# Reading the Interface of a NusA Minibinder

An arginine projects from a helix of our target, the bacterial transcription termination/antitermination protein NusA. It offers a binder both a positive charge to pair with and a long stalk to lean against.

The target sequence: MVVQAISREAGSRTKIAVYSNDENVDPIGACVGPKGARVAAVVDELKGEKIDIIKYSSDPIQFVAEALSPADVISVQMKEDGKSCTVIVPDDQLSLAIGKEGQNARLAAKLTGFKIDIRPESQGL

The starting 71-residue minibinder: SELAIAYEVELVLAEIYFEDYRGKVDPEIVRELEKAIREARRAEPTEENLDKLHKALMRFLRNHREKKAQQ

Co-folded model of the target and the binder:
């Protein structure tokens, strides 16, 4: 199964985590390359809705970093409880990482199953 | 393969938006997409089968957009 997880707020934003067992196939590239032209056309037709196609990873650090797309993630530190993490992003991308009314961060948390605490680089120490 | 990944993602998108918008699209077009989804679940992930699903989904989404623009 290629689709591993979905988080969404209907009418507004959907995150889809995709995976490939074939190491020669990039699942994101499949969605944005020549074979993904139809997927792109569907996304374009849904004007006013955001669809993030995220690379699934069994490594929770990498998965959380991917899930916060389109924000650039500097680092992810898992907290001792194993259920939450601190994510460091560039200062100028804090708003992007959180998203309007916290939507991006909320959907990334639902997608990954982790509680996500986002901090700017200047405060991450 | 890349085709199999694109096929499964398109099918998931079709299922998601069918549920969101079936009440806001012409009944004939709703039935066409419903049939295309059922067929795509059973079919091999070929270019032809992806194209059939895609055409039904795009017609559905365009009809939703047209109805929304009339409001």
């Amino acid at each position: 199964m290629v689709v591993q997880a979905i988080s969404r707020e209907a009418g507004s934003r959907t995150k889809i985590a995709v995976y490939s067992n074939d190491e020669n196939v990039d699942p994101i590239g499949a969605c944005v390359g020549p074979k993904g032209a139809r997927v792109a056309a569907v996304v374009d037709e849904l004007k006013g809705e955001k669809i993030d196609i995220i690379k699934y990873s069994s490594d929770p650090i990498q998965f959380v970093a991917e899930a916060l797309s389109p924000a650039d993630v500097i680092s992810v530190q898992m907290k001792e409880d194993g259920k939450s993490c601190t994510v460091i992003v560039p200062d100028d991308q804090l708003s992007l990482a959180i998203g309007k009314e916290g939507q991006n961060a909320r959907l990334a948390a639902k997608l990954t199953g982790f509680k996500i605490d986002i901090r700017p680089e200047s405060q991450g120490l | 393969s890349e085709l199999a990944i694109a096929y499964e993602v398109e099918l998931v998108l079709a299922e998601i938006y069918f549920e969101d918008y079936r009440g806001k699209v012409d009944p004939e077009i709703v039935r066409e997409l419903e049939k295309a989804i059922r067929e795509a679940r059973r079919a091999e992930p070929t270019e032809e089968n992806l194209d059939k699903l895609h055409k039904a989904l795009m017609r559905f989404l365009r009809n939703h957009r047209e109805k929304k623009a009339q409001q």

That arginine, target R38, initially pairs with binder E47 and D51, while the binder's first and third helices cover the hydrophobic surface nearby. All structures and binding effects here come from computation, not experiment. Every change is in the binder, and each mutant is compared with the parent sequence, the best design so far.

## The target helix around R38

Problem: Binder H54 rests on target R38, and binder R65 forms a salt bridge with target E45. Does H54W+R65E bind more tightly than the parent sequence?

Solution: No, it is predicted to bind less tightly. W54 hydrogen-bonds to the target R38 backbone and reaches target A41, but E65 loses the bridge. Placing an acid near target E45 may outweigh those gains.

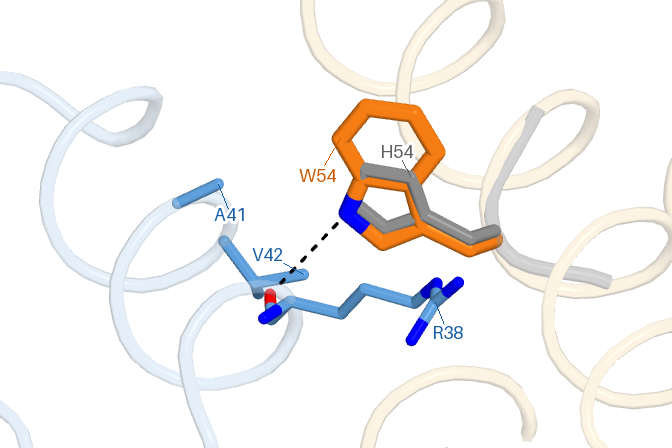
H54W is shown with the old side chain gray, the new one orange, and target R38, A41 and V42 blue. Throughout, dashed lines are the polar contacts of just the one model drawn; the description keeps to bonds found in a majority of the models.

Problem: Binder V9 touches target C31 and V39; binder L61 touches target E45 and L46. Imagine V9A+L61F. How would its affinity compare?

Solution: Predicted affinity is much lower. F61 adds target V42, but A9 scarcely reaches its partners, and binder E8 and Y21 lose hydrogen bonds. Alanine may leave a cavity, or the ring may displace the binder.

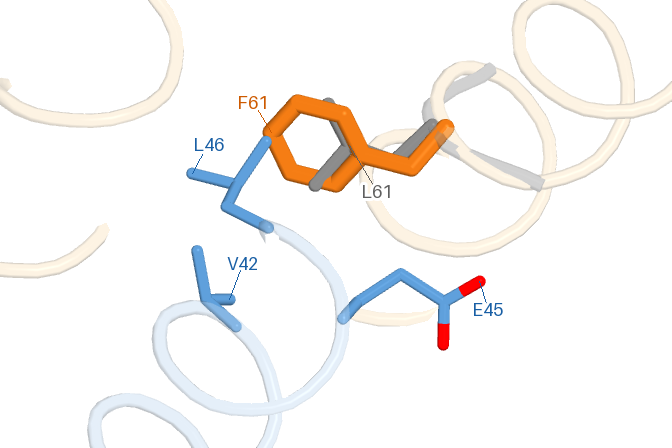
L61F is shown with target V42, E45 and L46.

Problem: Binder E10 grazes target R38, V39 and V42, while binder R62 pairs with target E45. Suppose we are considering ordering E10R+R62F. Does it bind better or worse?

Solution: Far worse, by prediction, with no reliable bound structure to inspect. Repulsion between R10 and target R38 is plausible, as is a cost from removing the salt bridge.

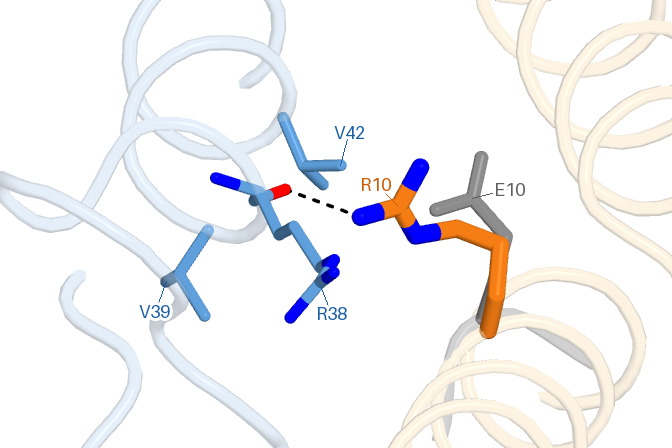
E10R is shown with target R38, V39 and V42.

## The hydrophobic center and its polar border

Problem: Binder V9 sits against target C31 and V39, and binder D20 bridges to target R8. Does V9Y+D20Y bind more tightly?

Solution: No, it is expected to bind far less tightly, and its placement is uncertain. Tyrosine may be too large for position 9, and it cannot replace the charge at 20.

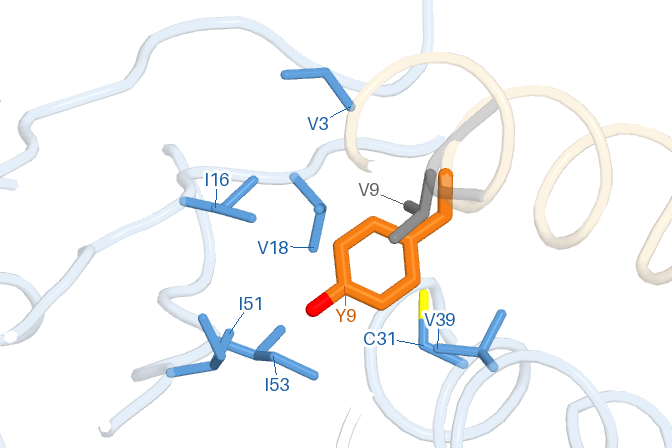
V9Y is shown among target V3, I16, V18, C31, V39, I51 and I53.

Problem: Binder E10 only skims the target helix, while binder Y21 hydrogen-bonds to target E49. How would the affinity of E10F+Y21T compare?

Solution: Computed affinity is much lower. F10 covers target R38, V39 and V42, but T21 has no lasting partner, and binder V9 and Y17 lose hydrophobic contacts. Crowding by the ring or the missing hydrogen bond could be responsible.

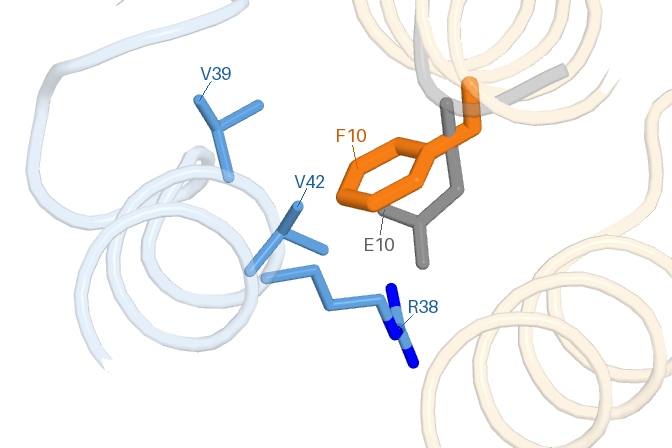
E10F is shown with target R38, V39 and V42.

Problem: Binder A6 brushes target A30, K35 and V39, and binder V12 rests on target V3. If we order A6E+V12A, should we expect better or worse binding?

Solution: Better; predicted binding improves, and this becomes the parent sequence. E6 forms a salt bridge with target R38. That may compensate for A12 scarcely reaching target V3 and for binder E8 losing its hydrogen bonds to the target backbone.

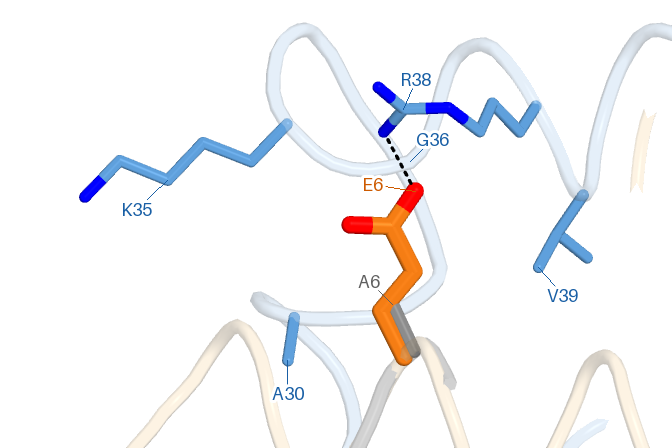
A6E is shown with target A30, K35, G36, R38 and V39.

Problem: Binder I5 nestles among target V2, V25, P27 and A30; binder I16 lies against target I6 and R8. Does I5K+I16Y bind more tightly than the new parent sequence?

Solution: No, far less tightly in the model. Y16 adds target T14, while K5 meets target D26 but leaves V2 and P27. This nonpolar patch probably suits a charged side chain poorly, though Y16 may contribute.

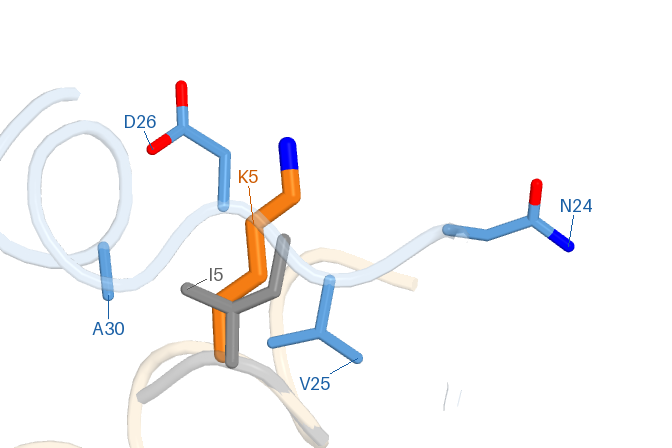
I5K is shown near target N24, V25, D26 and A30, with the old binder overlaid on the new pose.

Problem: Binder Y21 hydrogen-bonds to target E49, and binder H54 leans on target R38. Picture Y21L+H54Y. What happens to affinity?

Solution: Predicted affinity is lower. Y54 extends to target A41 and V42, but L21 makes no stable contact. Both replacements of Y21 accompany losses, suggesting its hydrogen bond matters, although the same suspicion falls on large rings at 54.

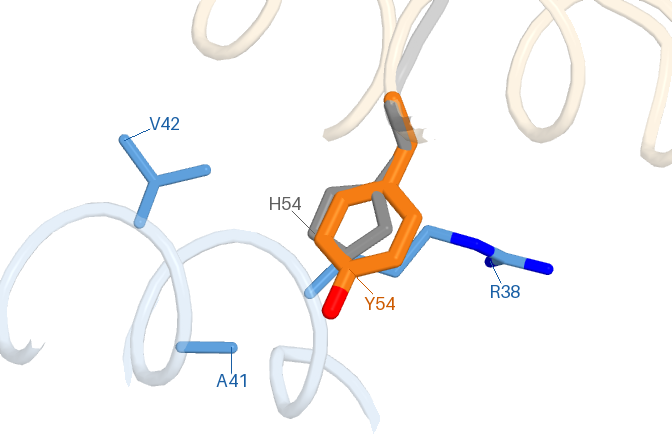
H54Y is shown with target R38, A41 and V42.

## Along the binder's first helix

Problem: Binder E2 touches target A30 and pairs with target K35; binder R65 pairs with target E45 but lies near the positive target K47. Would ordering E2P+R65M get us a better or worse binder?

Solution: Neither; predicted binding is about the same, and the parent sequence stays. P2 touches target V25, and M65 lies against target E45. These peripheral salt bridges may be worth little, or the new packing may offset their loss.

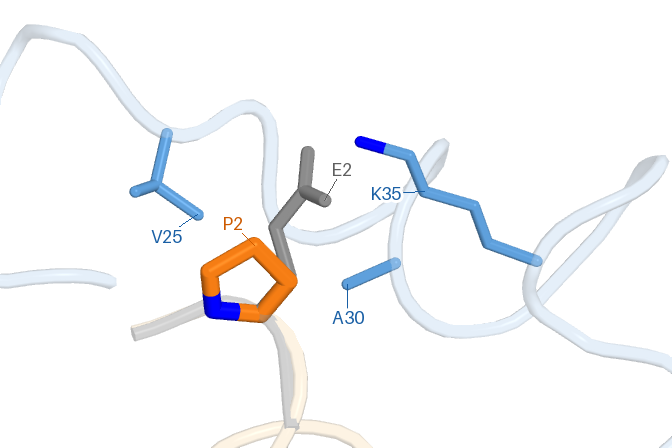
E2P is shown with target V25, A30 and K35.

Problem: Binder I5 contacts target V2, V25, P27 and A30, whereas binder E15 has no regular partner. Does I5V+E15Q bind more tightly?

Solution: Yes, it is predicted to, and both changes carry forward. V5 keeps all those partners except target V25, and Q15 remains unengaged. The contacts do not explain the gain.

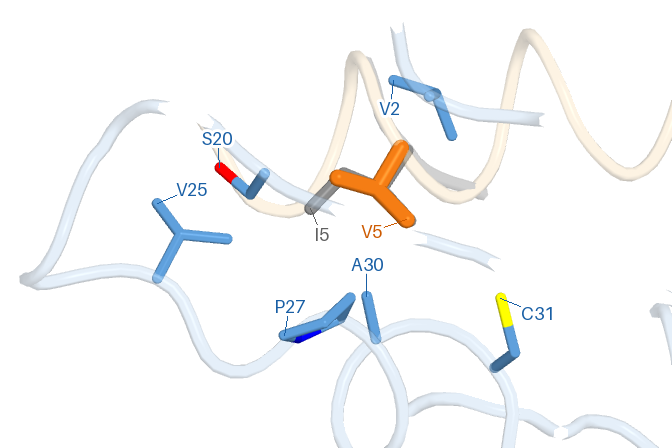
I5V is shown with target V2, S20, V25, P27, A30 and C31.

Problem: Binder S1 grazes target V25, and binder E8 touches target V2. Imagine a version differing only by S1E+E8D. How would its affinity compare?

Solution: Modelled affinity is much lower. E1 settles against target V25 and D8 retains target V2, so the contacts offer no clear cause. Aspartate's weaker preference for helices is one possibility.

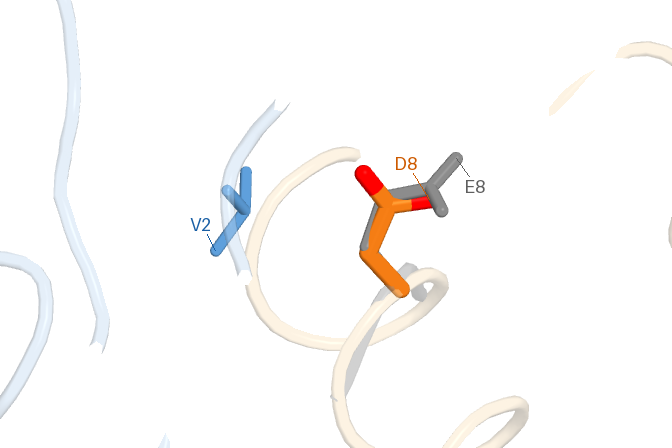
E8D is shown beside target V2.

Problem: Binder E10 hardly engages target R38, V39 and V42, and binder A12 just reaches target V3. Before ordering E10I+A12T, should we expect better or worse binding?

Solution: Better; computed binding improves, making this the parent sequence. I10 fits against target R38 and V39, T12 brushes target V3, I6 and I16, and binder H54 gains a hydrogen bond to the target R38 backbone. Isoleucine may supply nonpolar surface without arginine's charge or phenylalanine's bulk, though T12 could share the credit.

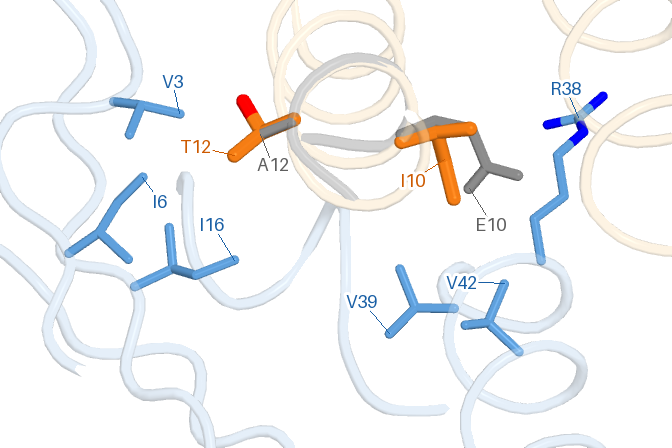
E10I+A12T is shown with target V3, I6, I16, R38, V39 and V42.

Problem: Binder Y17 lies on target L46 and I51, while binder D20 pairs with target R8 near the acidic target E49. Does Y17F+D20V bind more tightly?

Solution: No, predicted binding is far weaker. F17 keeps the ring's contacts, but V20 trades the salt bridge for a touch on target A10. The lost bridge seems the likelier cause, although the tyrosine hydroxyl also disappears.

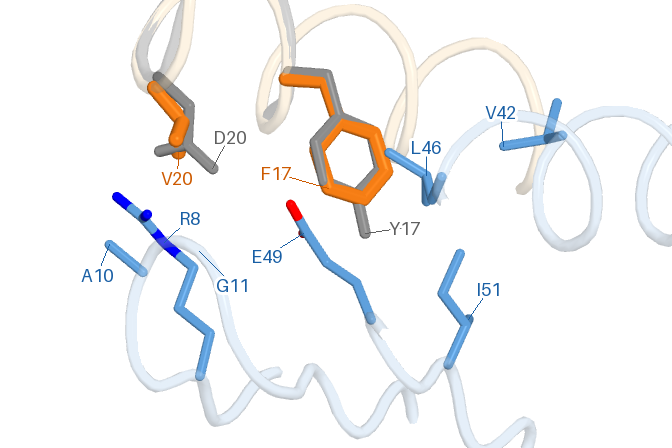
Y17F+D20V is shown with target R8, A10, L46, E49 and I51.

## Across both binding helices

Problem: Binder E8 contacts target V2, and binder L57 skims target V42. How would affinity compare with E8D+L57V in place?

Solution: It is predicted to be lower. Yet D8 hydrogen-bonds to the backbone of target V2 and V3, and V57 engages target V42. Contacts leave this loss unexplained; both new residues favor helices less than those they replace, which may matter.

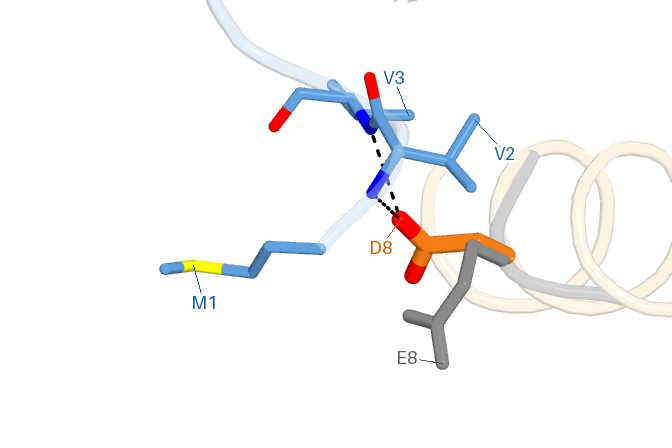
E8D is shown with target M1, V2 and V3.

Problem: Binder E6 pairs with target R38, and binder L50 leans on the same arginine. We could order E6N+L50F. Does it bind better or worse?

Solution: Worse; predicted binding drops sharply. N6 hydrogen-bonds to the backbone of target A30 and K35, and F50 still touches target R38. However, that arginine loses both the E6 bridge and its contact with binder I10, which neutral hydrogen bonds may not repay.

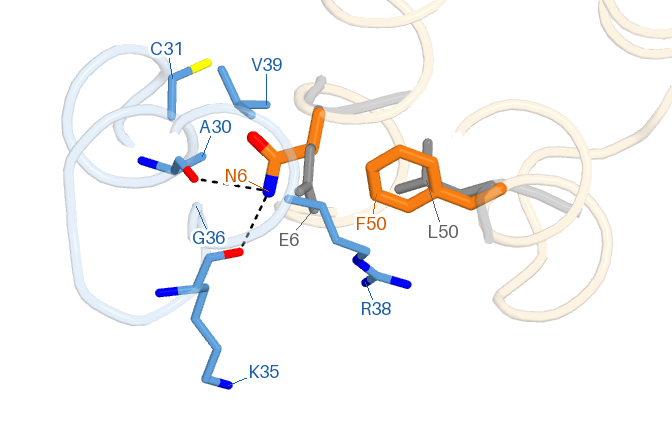
E6N+L50F is shown with target A30, K35, R38 and V39.

Problem: Binder H54 touches target R38 and hydrogen-bonds to its backbone; binder R62 now simply rests on target E45. Does H54Q+R62S bind more tightly?

Solution: No, about as tightly by prediction, so the parent sequence stands. Q54 preserves both interactions, while S62 nearly loses touch with target E45. Glutamine appears able to do histidine's job, and arginine seems nonessential at 62.

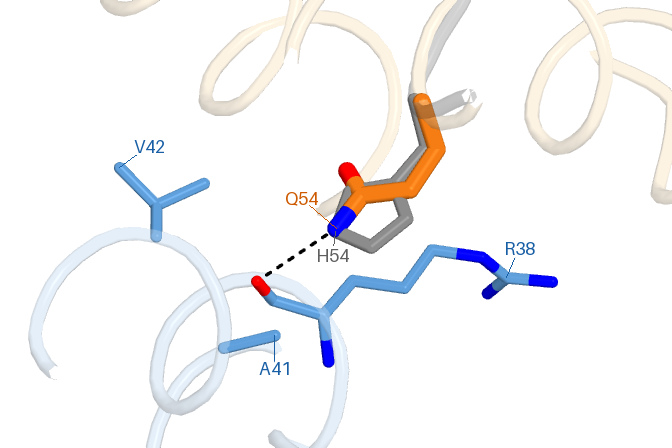
H54Q is shown with target R38, A41 and V42.

## The patch around target P27

Problem: Binder S1 brushes target V25, and binder V5 sits among target V2, P27 and A30. Imagine S1I+V5A. How would its affinity compare?

Solution: Expected affinity is much lower. I1 reaches target D22 and V25, and binder E8 regains its hydrogen bonds to the target backbone, but A5 keeps only target V2. Alanine probably underfills the patch.

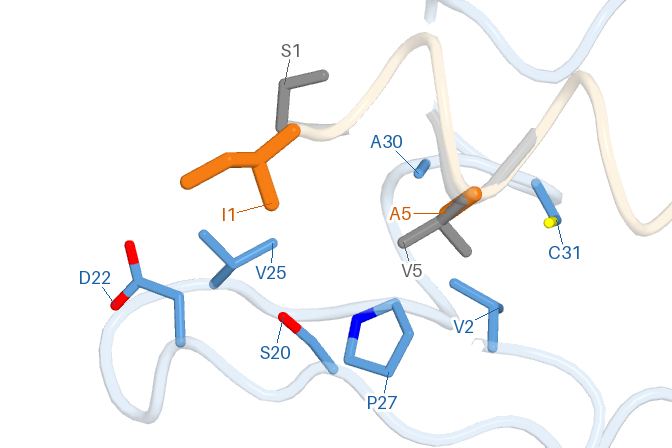
S1I+V5A is shown with target V2, D22, V25, P27 and A30.

Problem: Binder V5 occupies that same patch, and binder D20 bridges to target R8. If we order V5W+D20W, is binding likely to be better or worse?

Solution: Far worse, according to the prediction. W5 spreads to target M1 and V25 but leaves V2, and W20 lies across target I6, R8 and T14 without a salt bridge. Binder L13 loses target I16, suggesting that the large rings disturb the central fit.

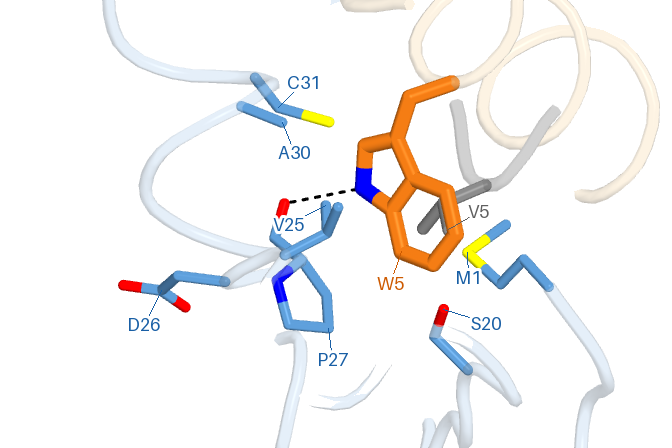
V5W is shown with target M1, V25, D26, P27 and A30.

## What NusA wants from a binder

The best design is the E10I+A12T mutant, which differs from the start by I5V+A6E+E10I+V12T+E15Q. It is predicted to bind far better than the starting design, with a confidently modelled interface.

Its sequence: SELAVEYEVILTLAQIYFEDYRGKVDPEIVRELEKAIREARRAEPTEENLDKLHKALMRFLRNHREKKAQQ

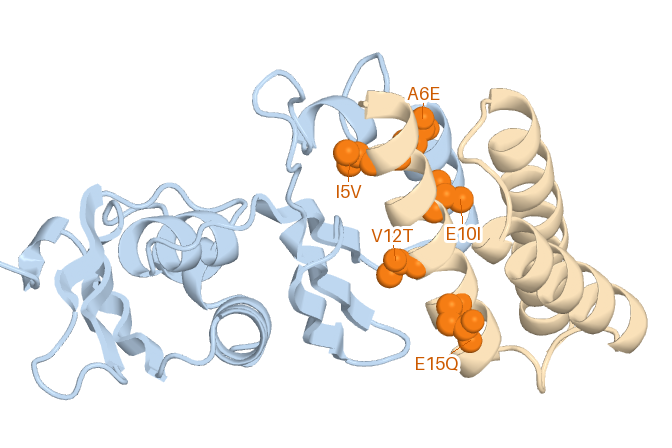
The final complex shows the target in pale blue and the binder in pale orange, with side chains that differ from the start as orange spheres.

Because the changes come in pairs, individual preferences remain inferences. The predictions favor surrounding target R38 with acids at binder positions 6, 47 and 51, aliphatic side chains at 10 and 50, and a modestly sized hydrogen-bond donor, histidine or glutamine, at 54.

On the hydrophobic surface, they favor valines at binder positions 5 and 9, supported by binder L13, I16, Y17, M58 and L61. At the border, they favor keeping binder D20 for target R8, binder Y21 for target E49, and glutamate at binder position 8. Binder positions 2, 62 and 65 tolerate some substitutions.

The predictions argue against charge at binder position 5, alanine or large rings at 5 and 9, arginine or phenylalanine at 10, larger rings at 54, aspartate at 8, and giving up the acids at 6 and 20 for extra neutral contacts.